# Reshaping a minibinder for a sugar transporter subunit

The target is the PTS lactose/cellobiose transporter subunit IIA from Metabacillus.

Target sequence: MVQEKRRIKIVQDLELIPFQIISEVGAARSSFMEALMHGRKGEYAEAKEKVLEAQAYLSAGHKVHAGLVQKEAAGEEVKVTLLMVHAEDLMITTETMGEMVKEMIHMYKEFRRS

Starting binder sequence: SLIEFLMRAVKEQYEQDVRLVERSLKDIDAADDDDDDEKANEIREEARELLPMLEYNYERQMRGIREFAQ

Predicted structure:
């Protein structure tokens, strides 16, 4: 569908949502990796702190995404862009990454206690 | 190896992130801003702030993977 440039309407909230999700989820991914590094070194208090930090970032990303879902449920047209698909993909894969990181840290703790 | 796979995946994800954000900036810059200059400027600023954050997070992730491997 071709849009006339003179009357292009900026989809304000929809265009911001992917950027905000990517920002929060990217920070979560980095904090998860740092948590794993701390766990491997036996620094479990630091690892726990980084997991909590990552979960807070991920929670912020989920809140932004929930705003999108509420707009669609209220009847607003939600345009699917490649950037939005990317943001959603990052959010889902980071949830899985976080569960794996927590389990790996738990395994480091159990290995060293045996 | 899993470590080599993870490093490649993180790098490819970072490159895709950057590509998509820069594409969005280009699209915003090409748009007519008669109706909503303040919103377009807000989006542009968000994307520009995101780019250095993507690089910083990439570096953190790569360091984490290397430390995990050692």
């Amino acid at each position: 569908m071709v849009q006339e440039k003179r009357r292009i309407k900026i989809v304000q909230d929809l265009e911001l949502i992917p950027f905000q999700i990517i920002s929060e989820v990217g920070a979560a991914r980095s904090s998860f990796m740092e948590a794993l590094m701390h766990g491997r070194k036996g620094e479990y208090a630091e690892a726990k702190e980084k997991v909590l930090e990552a979960q807070a970032y991920l929670s912020a990303g989920h809140k932004v995404h929930a705003g999108l879902v509420q707009k669609e449920a209220a009847g607003e047209e939600v345009k699917v862009t490649l950037l939005m698909v990317h943001a959603e993909d990052l959010m889902i894969t980071t949830e899985t990454m976080g569960e794996m990181v927590k389990e790996m840290i738990h395994m480091y703790k159990e290995f060293r206690r045996s | 190896s899993l470590i080599e796979f993870l490093m490649r995946a993180v790098k490819e994800q970072y490159e895709q992130d950057v590509r998509l954000v820069e594409r969005s900036l280009k699209d915003i810059d090409a748009a007519d801003d008669d109706d909503d200059d303040e919103k377009a400027n807000e989006i542009r600023e968000e994307a520009r702030e995101l780019l250095p954050m993507l690089e910083y997070n990439y570096e953190r992730q790569m360091r984490g993977i290397r430390e995990f491997a050692q």

Every structure here is modeled, and every verdict on binding is predicted from those models rather than measured.

## 1. What do R23→M and E46→M do to the binder?

This mutant is expected to be a weaker binder than the starting design, which remains the incumbent, or best design so far. In the binder's first helix, R23 only grazes target L82, while E46 in the second helix rests against target L16 and F19. Methionine might seem to suit those greasy neighbors, but the mutant has no reliable pose to show what goes amiss.

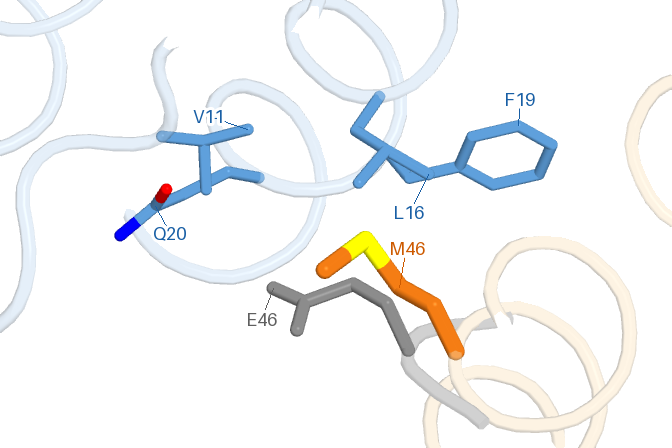
E46→M beside target L16, F19 and Q20, with the old side chain in gray, the new one in orange and the target's residues in blue. Only one of the repeated predictions is pictured each time, with dashes for its possible hydrogen bonds; the discussion ignores those that don't recur across predictions.

## 2. How do E46→D and E67→Q fare?

The calculation disfavors the pair. Aspartate keeps the charge at position 46 but has less reach toward target L16 and F19. Farther along the second helix, glutamine neutralizes E67, which touches target M37 and makes a backbone hydrogen bond with target R40. Both changes are conservative, yet the mutant cannot be placed with confidence.

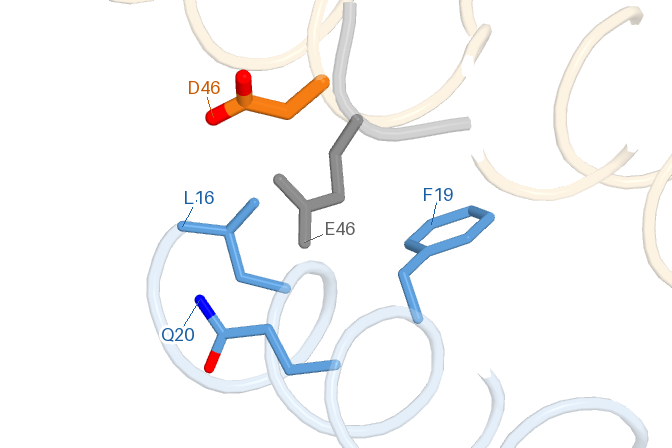
E46→D, overlaid on the incumbent's pose, near target L16, F19 and Q20.

## 3. What comes of M53→S and F68→L?

Predicted binding is about the same, so neither change is kept. Serine gives up the contact between M53 and target S23. Near the binder's end, F68 lies against target L36, R40 and Y108, whereas leucine meets M37 and R40 and lacks the backbone hydrogen bond to R40. Both positions appear to have some latitude.

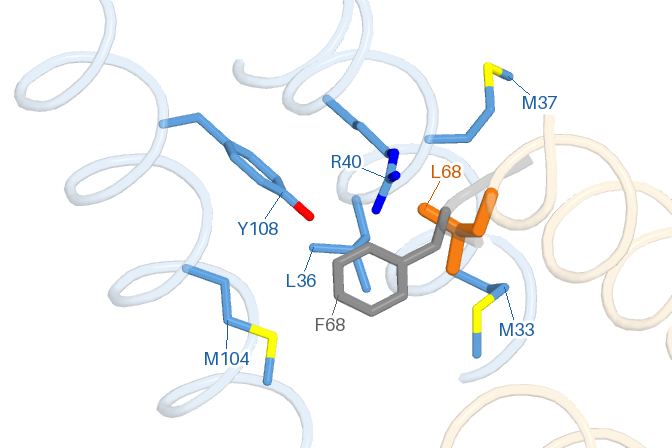
F68→L among target L36, M37, R40 and Y108.

## 4. What about R23→E with E46→V?

Together they are predicted to weaken binding. One reverses a charge at the fringe of the interface, near target L82. The other puts valine, a branched residue that helices tend to dislike, opposite target L16 and F19. Without a trustworthy pose, the cause stays open.

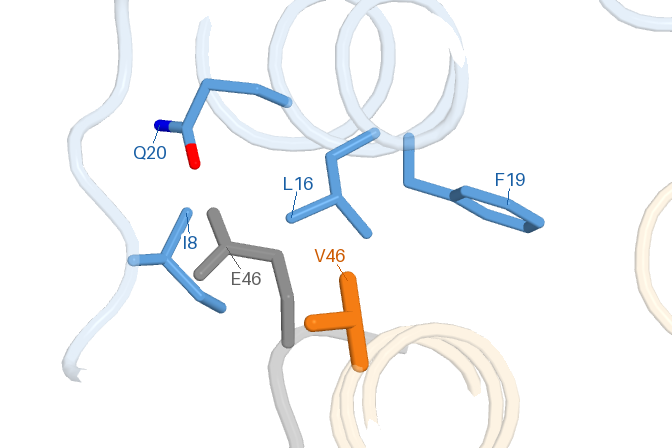
E46→V next to target L16, F19 and Q20.

## 5. Does trimming with S24→A and I43→V matter?

Yes, a weaker binder is expected. S24 in the first helix touches target F19, and I43 in the second touches target E15, L16 and F19. Shortening both may loosen the fit around that aromatic ring, though the mutant's placement is too uncertain to confirm it.

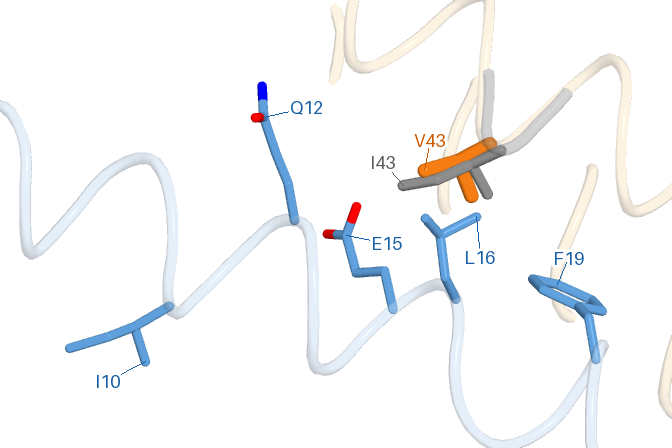
I43→V facing target E15, L16 and F19.

## 6. Where do R60→L and E67→D lead?

This mutant is disfavored by the calculation. The binder's R60 hydrogen bonds to target S31 and forms salt bridges with target E34 and E53, despite the target's positive K50 nearby. Leucine can make none of those bonds, and aspartate shortens the side chain facing target M37. Losing the arginine's network is a plausible cause, but no dependable pose emerges and the changes are not tested apart.

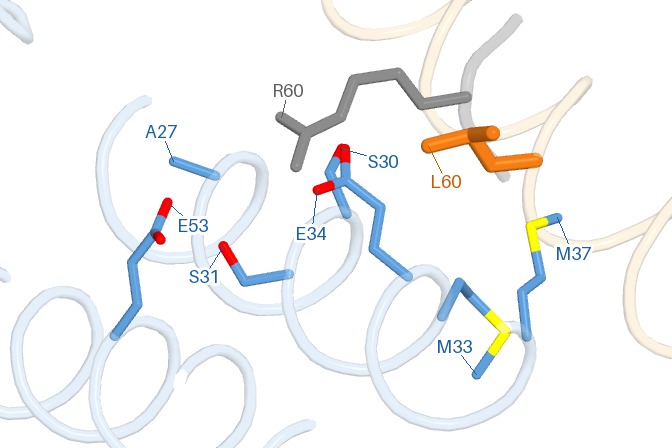
R60→L with target S30, S31, E34 and E53.

## 7. What happens with L20→I and N57→E?

The pair is predicted to strengthen binding greatly, and this mutant becomes the incumbent. In the first helix, isoleucine keeps the leucine's contact with target H86 and also reaches target L83. In the second, glutamate preserves the asparagine's hydrogen bonding to target S30 and lies across target A27 as well as G26.

Those small target residues plausibly leave room for a longer side chain with a polar tip, while isoleucine may fit its hydrophobic neighbor better. Either change could be responsible. The gain comes even though binder D17 loses its packing against target H86, and binder V21 and S24 ease away from target F19.

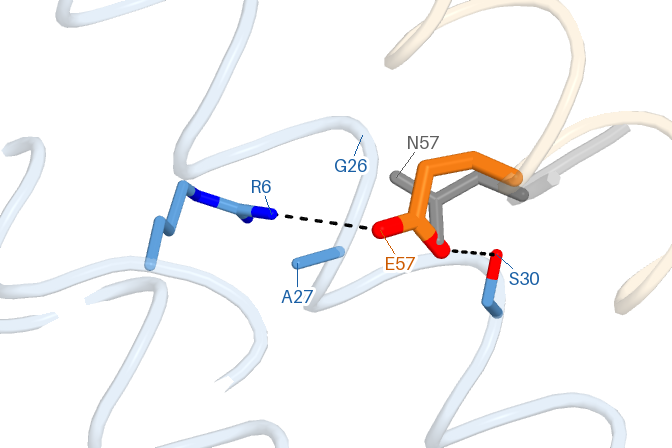
N57→E alongside target G26, A27 and S30.

## 8. How does the interface respond to L50→W?

The mutant is expected to be a much weaker binder than the new incumbent. L50, midway along the second helix, nestles against target F19, I22 and S23. Tryptophan is also hydrophobic, but its broad, rigid rings probably overfill that space. No convincing pose is found, so crowding remains an inference.

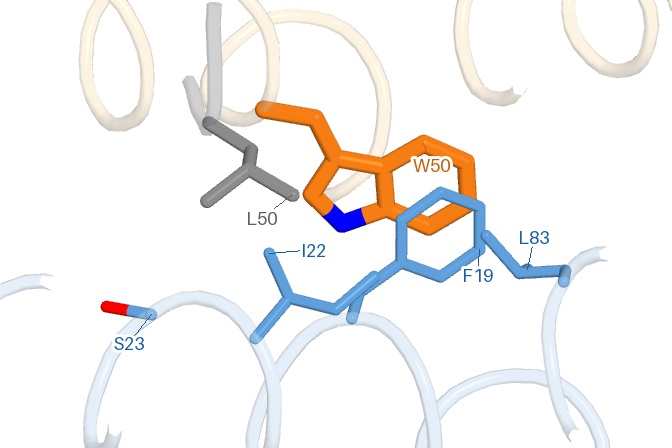
L50→W, overlaid on the incumbent's pose, among target F19, I22, S23 and L83.

## 9. What do E42→L and E46→R bring?

The calculation strongly disfavors them. Leucine removes a negative charge close to target D13, keeps contact with target L16 and adds target Q12, while binder K39 gains a salt bridge to target E15. Against those apparent gains, arginine at position 46 retains target L16 but loses F19. That loss may matter, although the change at position 42 could carry its own cost.

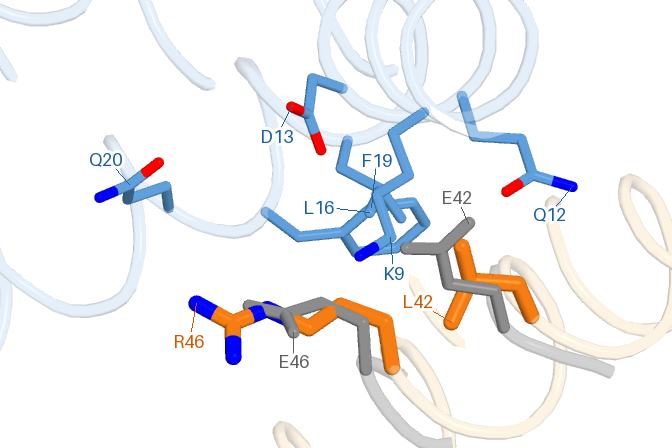
E42→L and E46→R near target Q12, D13, L16 and F19.

## 10. How do Q13→F and Q61→H play out?

They are predicted to weaken binding sharply. Q13 in the first helix leans on target L90, and Q61 in the second hydrogen bonds to target S30 and touches target M33. Rigid rings may fit these sites less readily than flexible glutamines, but the mutant offers no reliable pose in which to check.

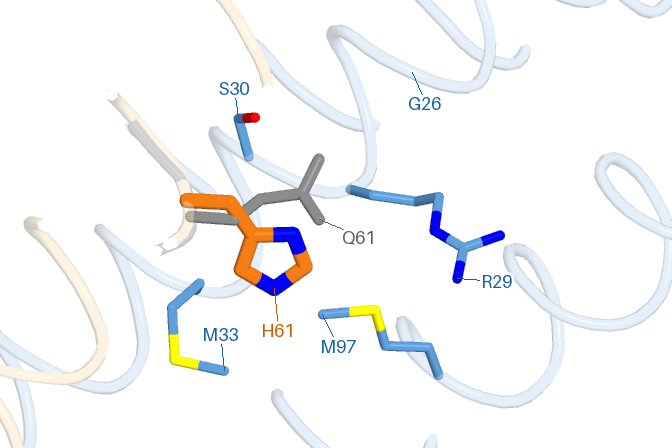
Q61→H beside target R29, S30 and M33.

## 11. What is the effect of S24→Y and E57→F?

The result is expected to be a weaker binder. Tyrosine presses against target F19 and L83, which serine only brushes. Phenylalanine adds target S23 to the contacts with G26 and A27, but while the backbone hydrogen bond to target S30 survives, the other one is lost. The extra packing may be poor compensation for that polar contact.

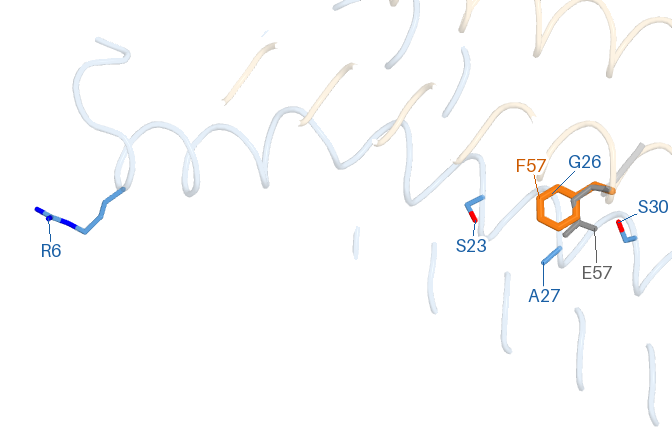
E57→F over target S23, G26, A27 and S30.

## 12. What does E42→V do on its own?

It is disfavored by the calculation. Valine relieves the like-charge pairing with target D13, but scarcely reaches target L16, where the glutamate rests. Binder K39 also loses its salt bridge to target D13, and binder I43 loses target F19. Removing an apparent repulsion seems to unsettle useful contacts nearby.

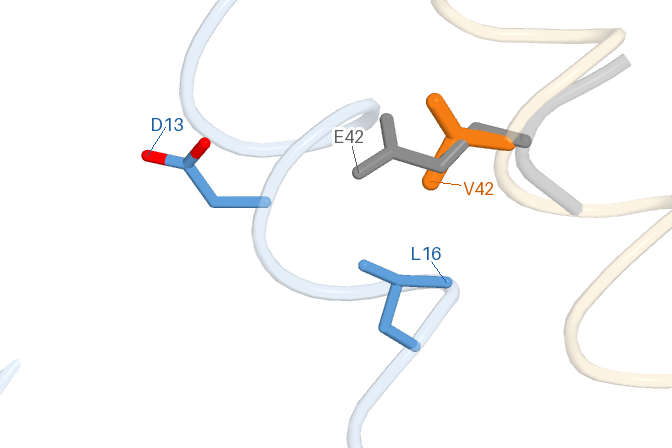
E42→V opposite target D13 and L16.

## 13. And what does E42→F do?

Phenylalanine is predicted to weaken binding by a wide margin. It maintains contact with target L16, but binder I43 and E46 both lose target F19, even as binder S24 regains it. As with valine, the cost may lie in how neighboring residues sit. No hydrophobic replacement tried here is favored, alone or paired.

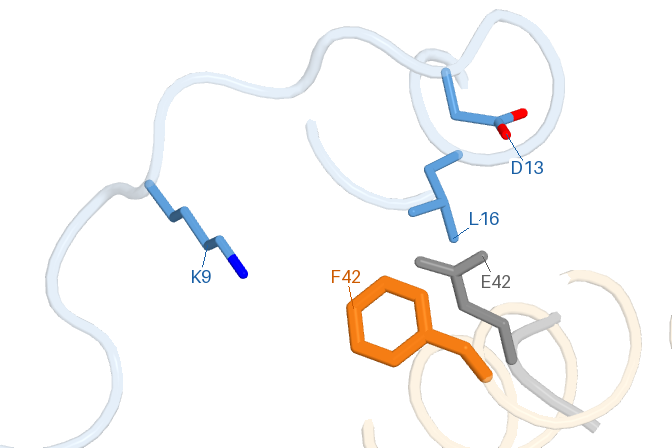
E42→F with target K9, D13 and L16.

## 14. What follows from E57→L and R63→Y?

A much weaker binder is expected. R63 in the second helix has no lasting contact with the target, whereas E57 hydrogen bonds to target S30 in a way leucine's side chain cannot. This echoes the phenylalanine mutant at position 57, but both carry a second change, and this one has no credible pose.

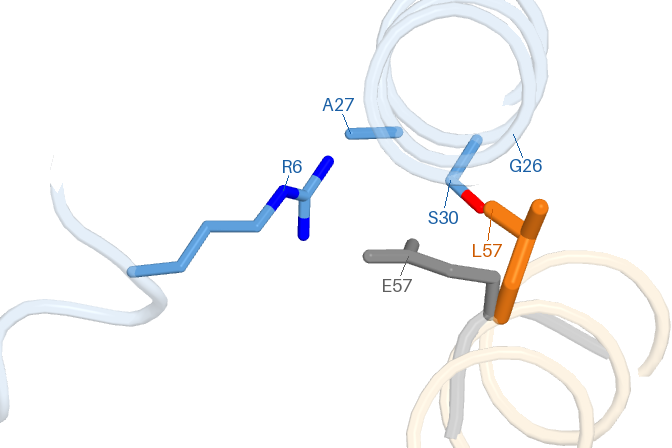
E57→L, overlaid on the incumbent's pose, near target G26, A27 and S30.

## 15. Does G64→A make a difference?

Yes, it is favored by the calculation and joins the incumbent. Glycine, late in the second helix, hardly reaches target M37, while alanine settles against target E34. The added methyl group probably fills a small gap, and alanine's greater preference for helices may also steady this stretch.

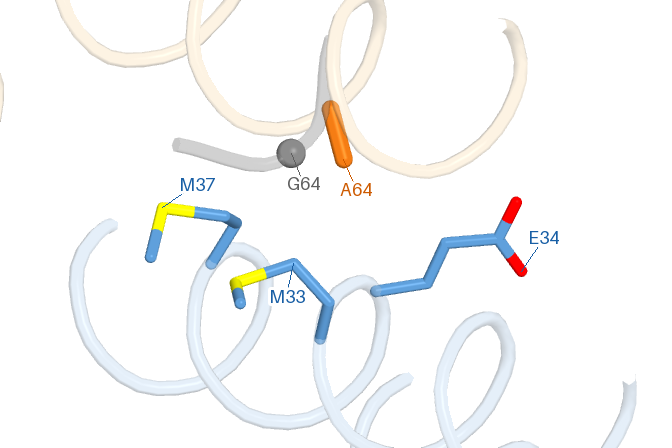
G64→A facing target M33, E34 and M37.

## 16. How do L6→M and P52→G compare with the incumbent?

They leave predicted binding essentially unchanged and are not carried forward. Early in the first helix, methionine touches target M33 just as leucine does, suggesting that either hydrophobic side chain serves. In the second helix, position 52 makes no persistent contact with the target as proline or glycine.

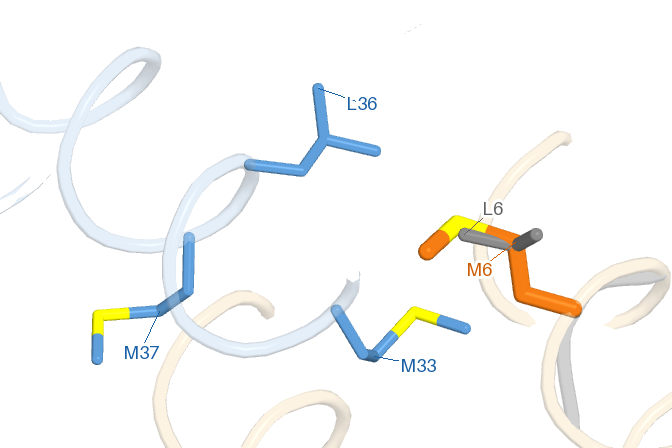
L6→M next to target M33, L36 and M37.

## 17. What happens with E49→Q?

The calculation has no real preference, so the incumbent stays. Neither glutamate nor glutamine at this second-helix position engages the target consistently, which may be why the charge matters little. Binder M53 picks up a contact with target V2, to no evident benefit.

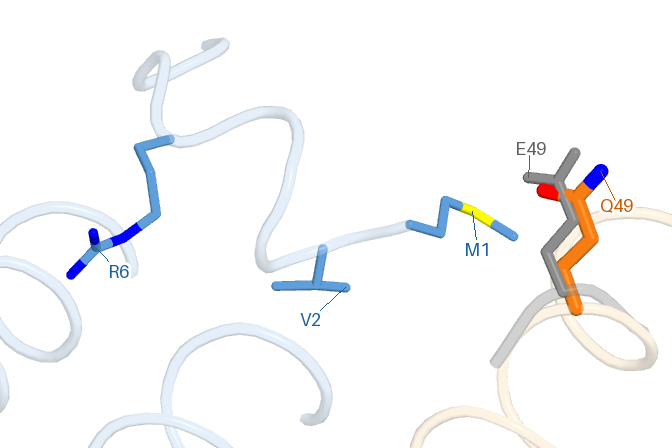
E49→Q with target M1, V2 and R6.

## 18. Where do K39→R and F68→M take the design?

They are predicted to strengthen binding, and both enter the incumbent. At one end of the second helix, lysine forms a salt bridge with target D13, while arginine's broader charged group bridges both D13 and E15.

At the other end, the incumbent's phenylalanine touches target M37 and R40. Flexible methionine keeps those, adds target M33 and L36, and makes a backbone hydrogen bond with R40. Binder E67 also gains a salt bridge to target K41. Both ends look better matched, so neither change can claim the credit alone.

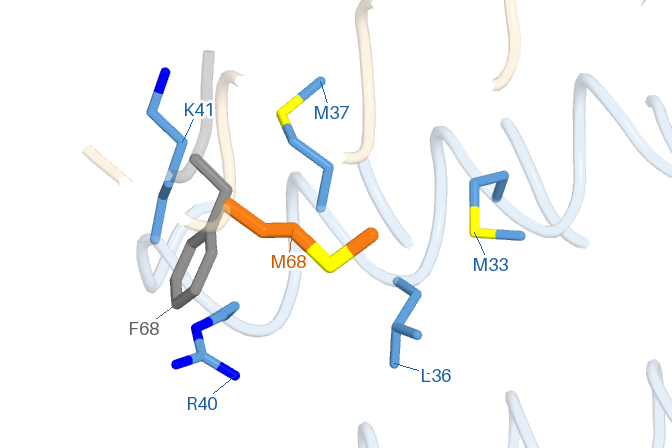
F68→M among target M33, L36, M37, R40 and K41.

## 19. What comes of A47→G?

Binding is expected to stay about level, and the alanine is retained. Its methyl group in the second helix rests on target F19, which glycine only skims. Binder S24 meanwhile gains contact with target L83, perhaps offsetting the loss.

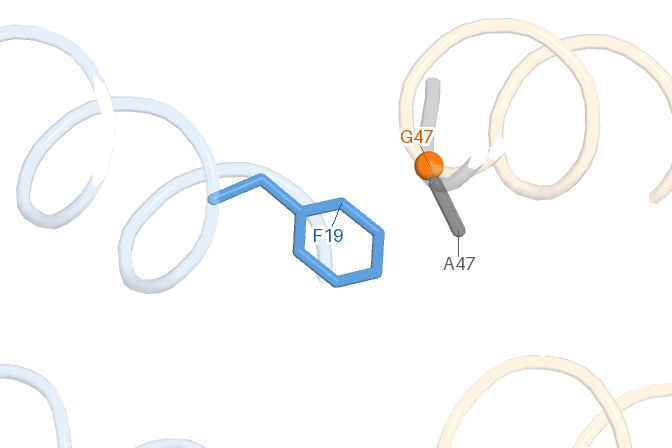
A47→G beside target F19.

## What does this target want from a binder?

The best design overall carries L20→I, K39→R, N57→E, G64→A and F68→M. Its interface is modeled with confidence, and it is expected to be a far stronger binder than the starting design.

Final binder sequence: SLIEFLMRAVKEQYEQDVRIVERSLKDIDAADDDDDDERANEIREEARELLPMLEYEYERQMRAIREMAQ

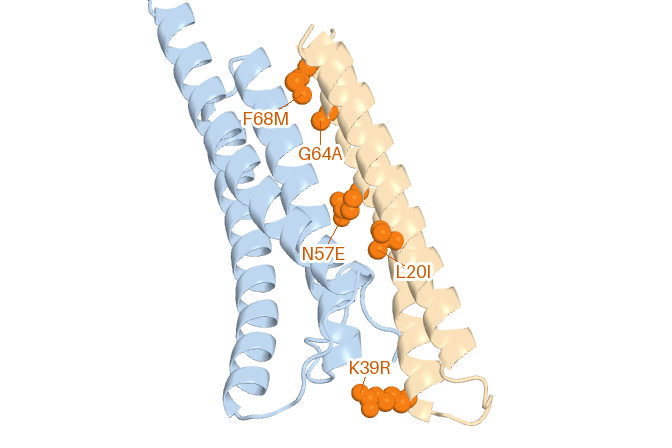
The final complex, with the target in pale blue, the binder in pale orange and the side chains that differ from the start as orange spheres.

The predictions favor moderately sized side chains around target F19, supplied by binder S24, I43, E46, A47 and L50. Nearby, binder I20 meets target L83 and H86, D17 hydrogen bonds to that histidine, and Q13 rests on target L90. For the target's patch from M33 to R40, the favored design offers a small alanine at position 64, isoleucine at 65 and a flexible methionine at 68.

The target's polar groups are best served, in these models, by polar partners. Binder E57 and Q61 hydrogen bond to target S30, R39 pairs with target D13 and E15, R60 with target E34 and E53, and E67 with target K41.

The clearest predicted things to avoid are tryptophan at binder position 50 and valine or phenylalanine at 42, each tested alone. Paired changes also argue, less firmly, against replacing E46, trimming S24 and I43 together, putting rings at 13 and 61, or making 57 or 60 hydrophobic.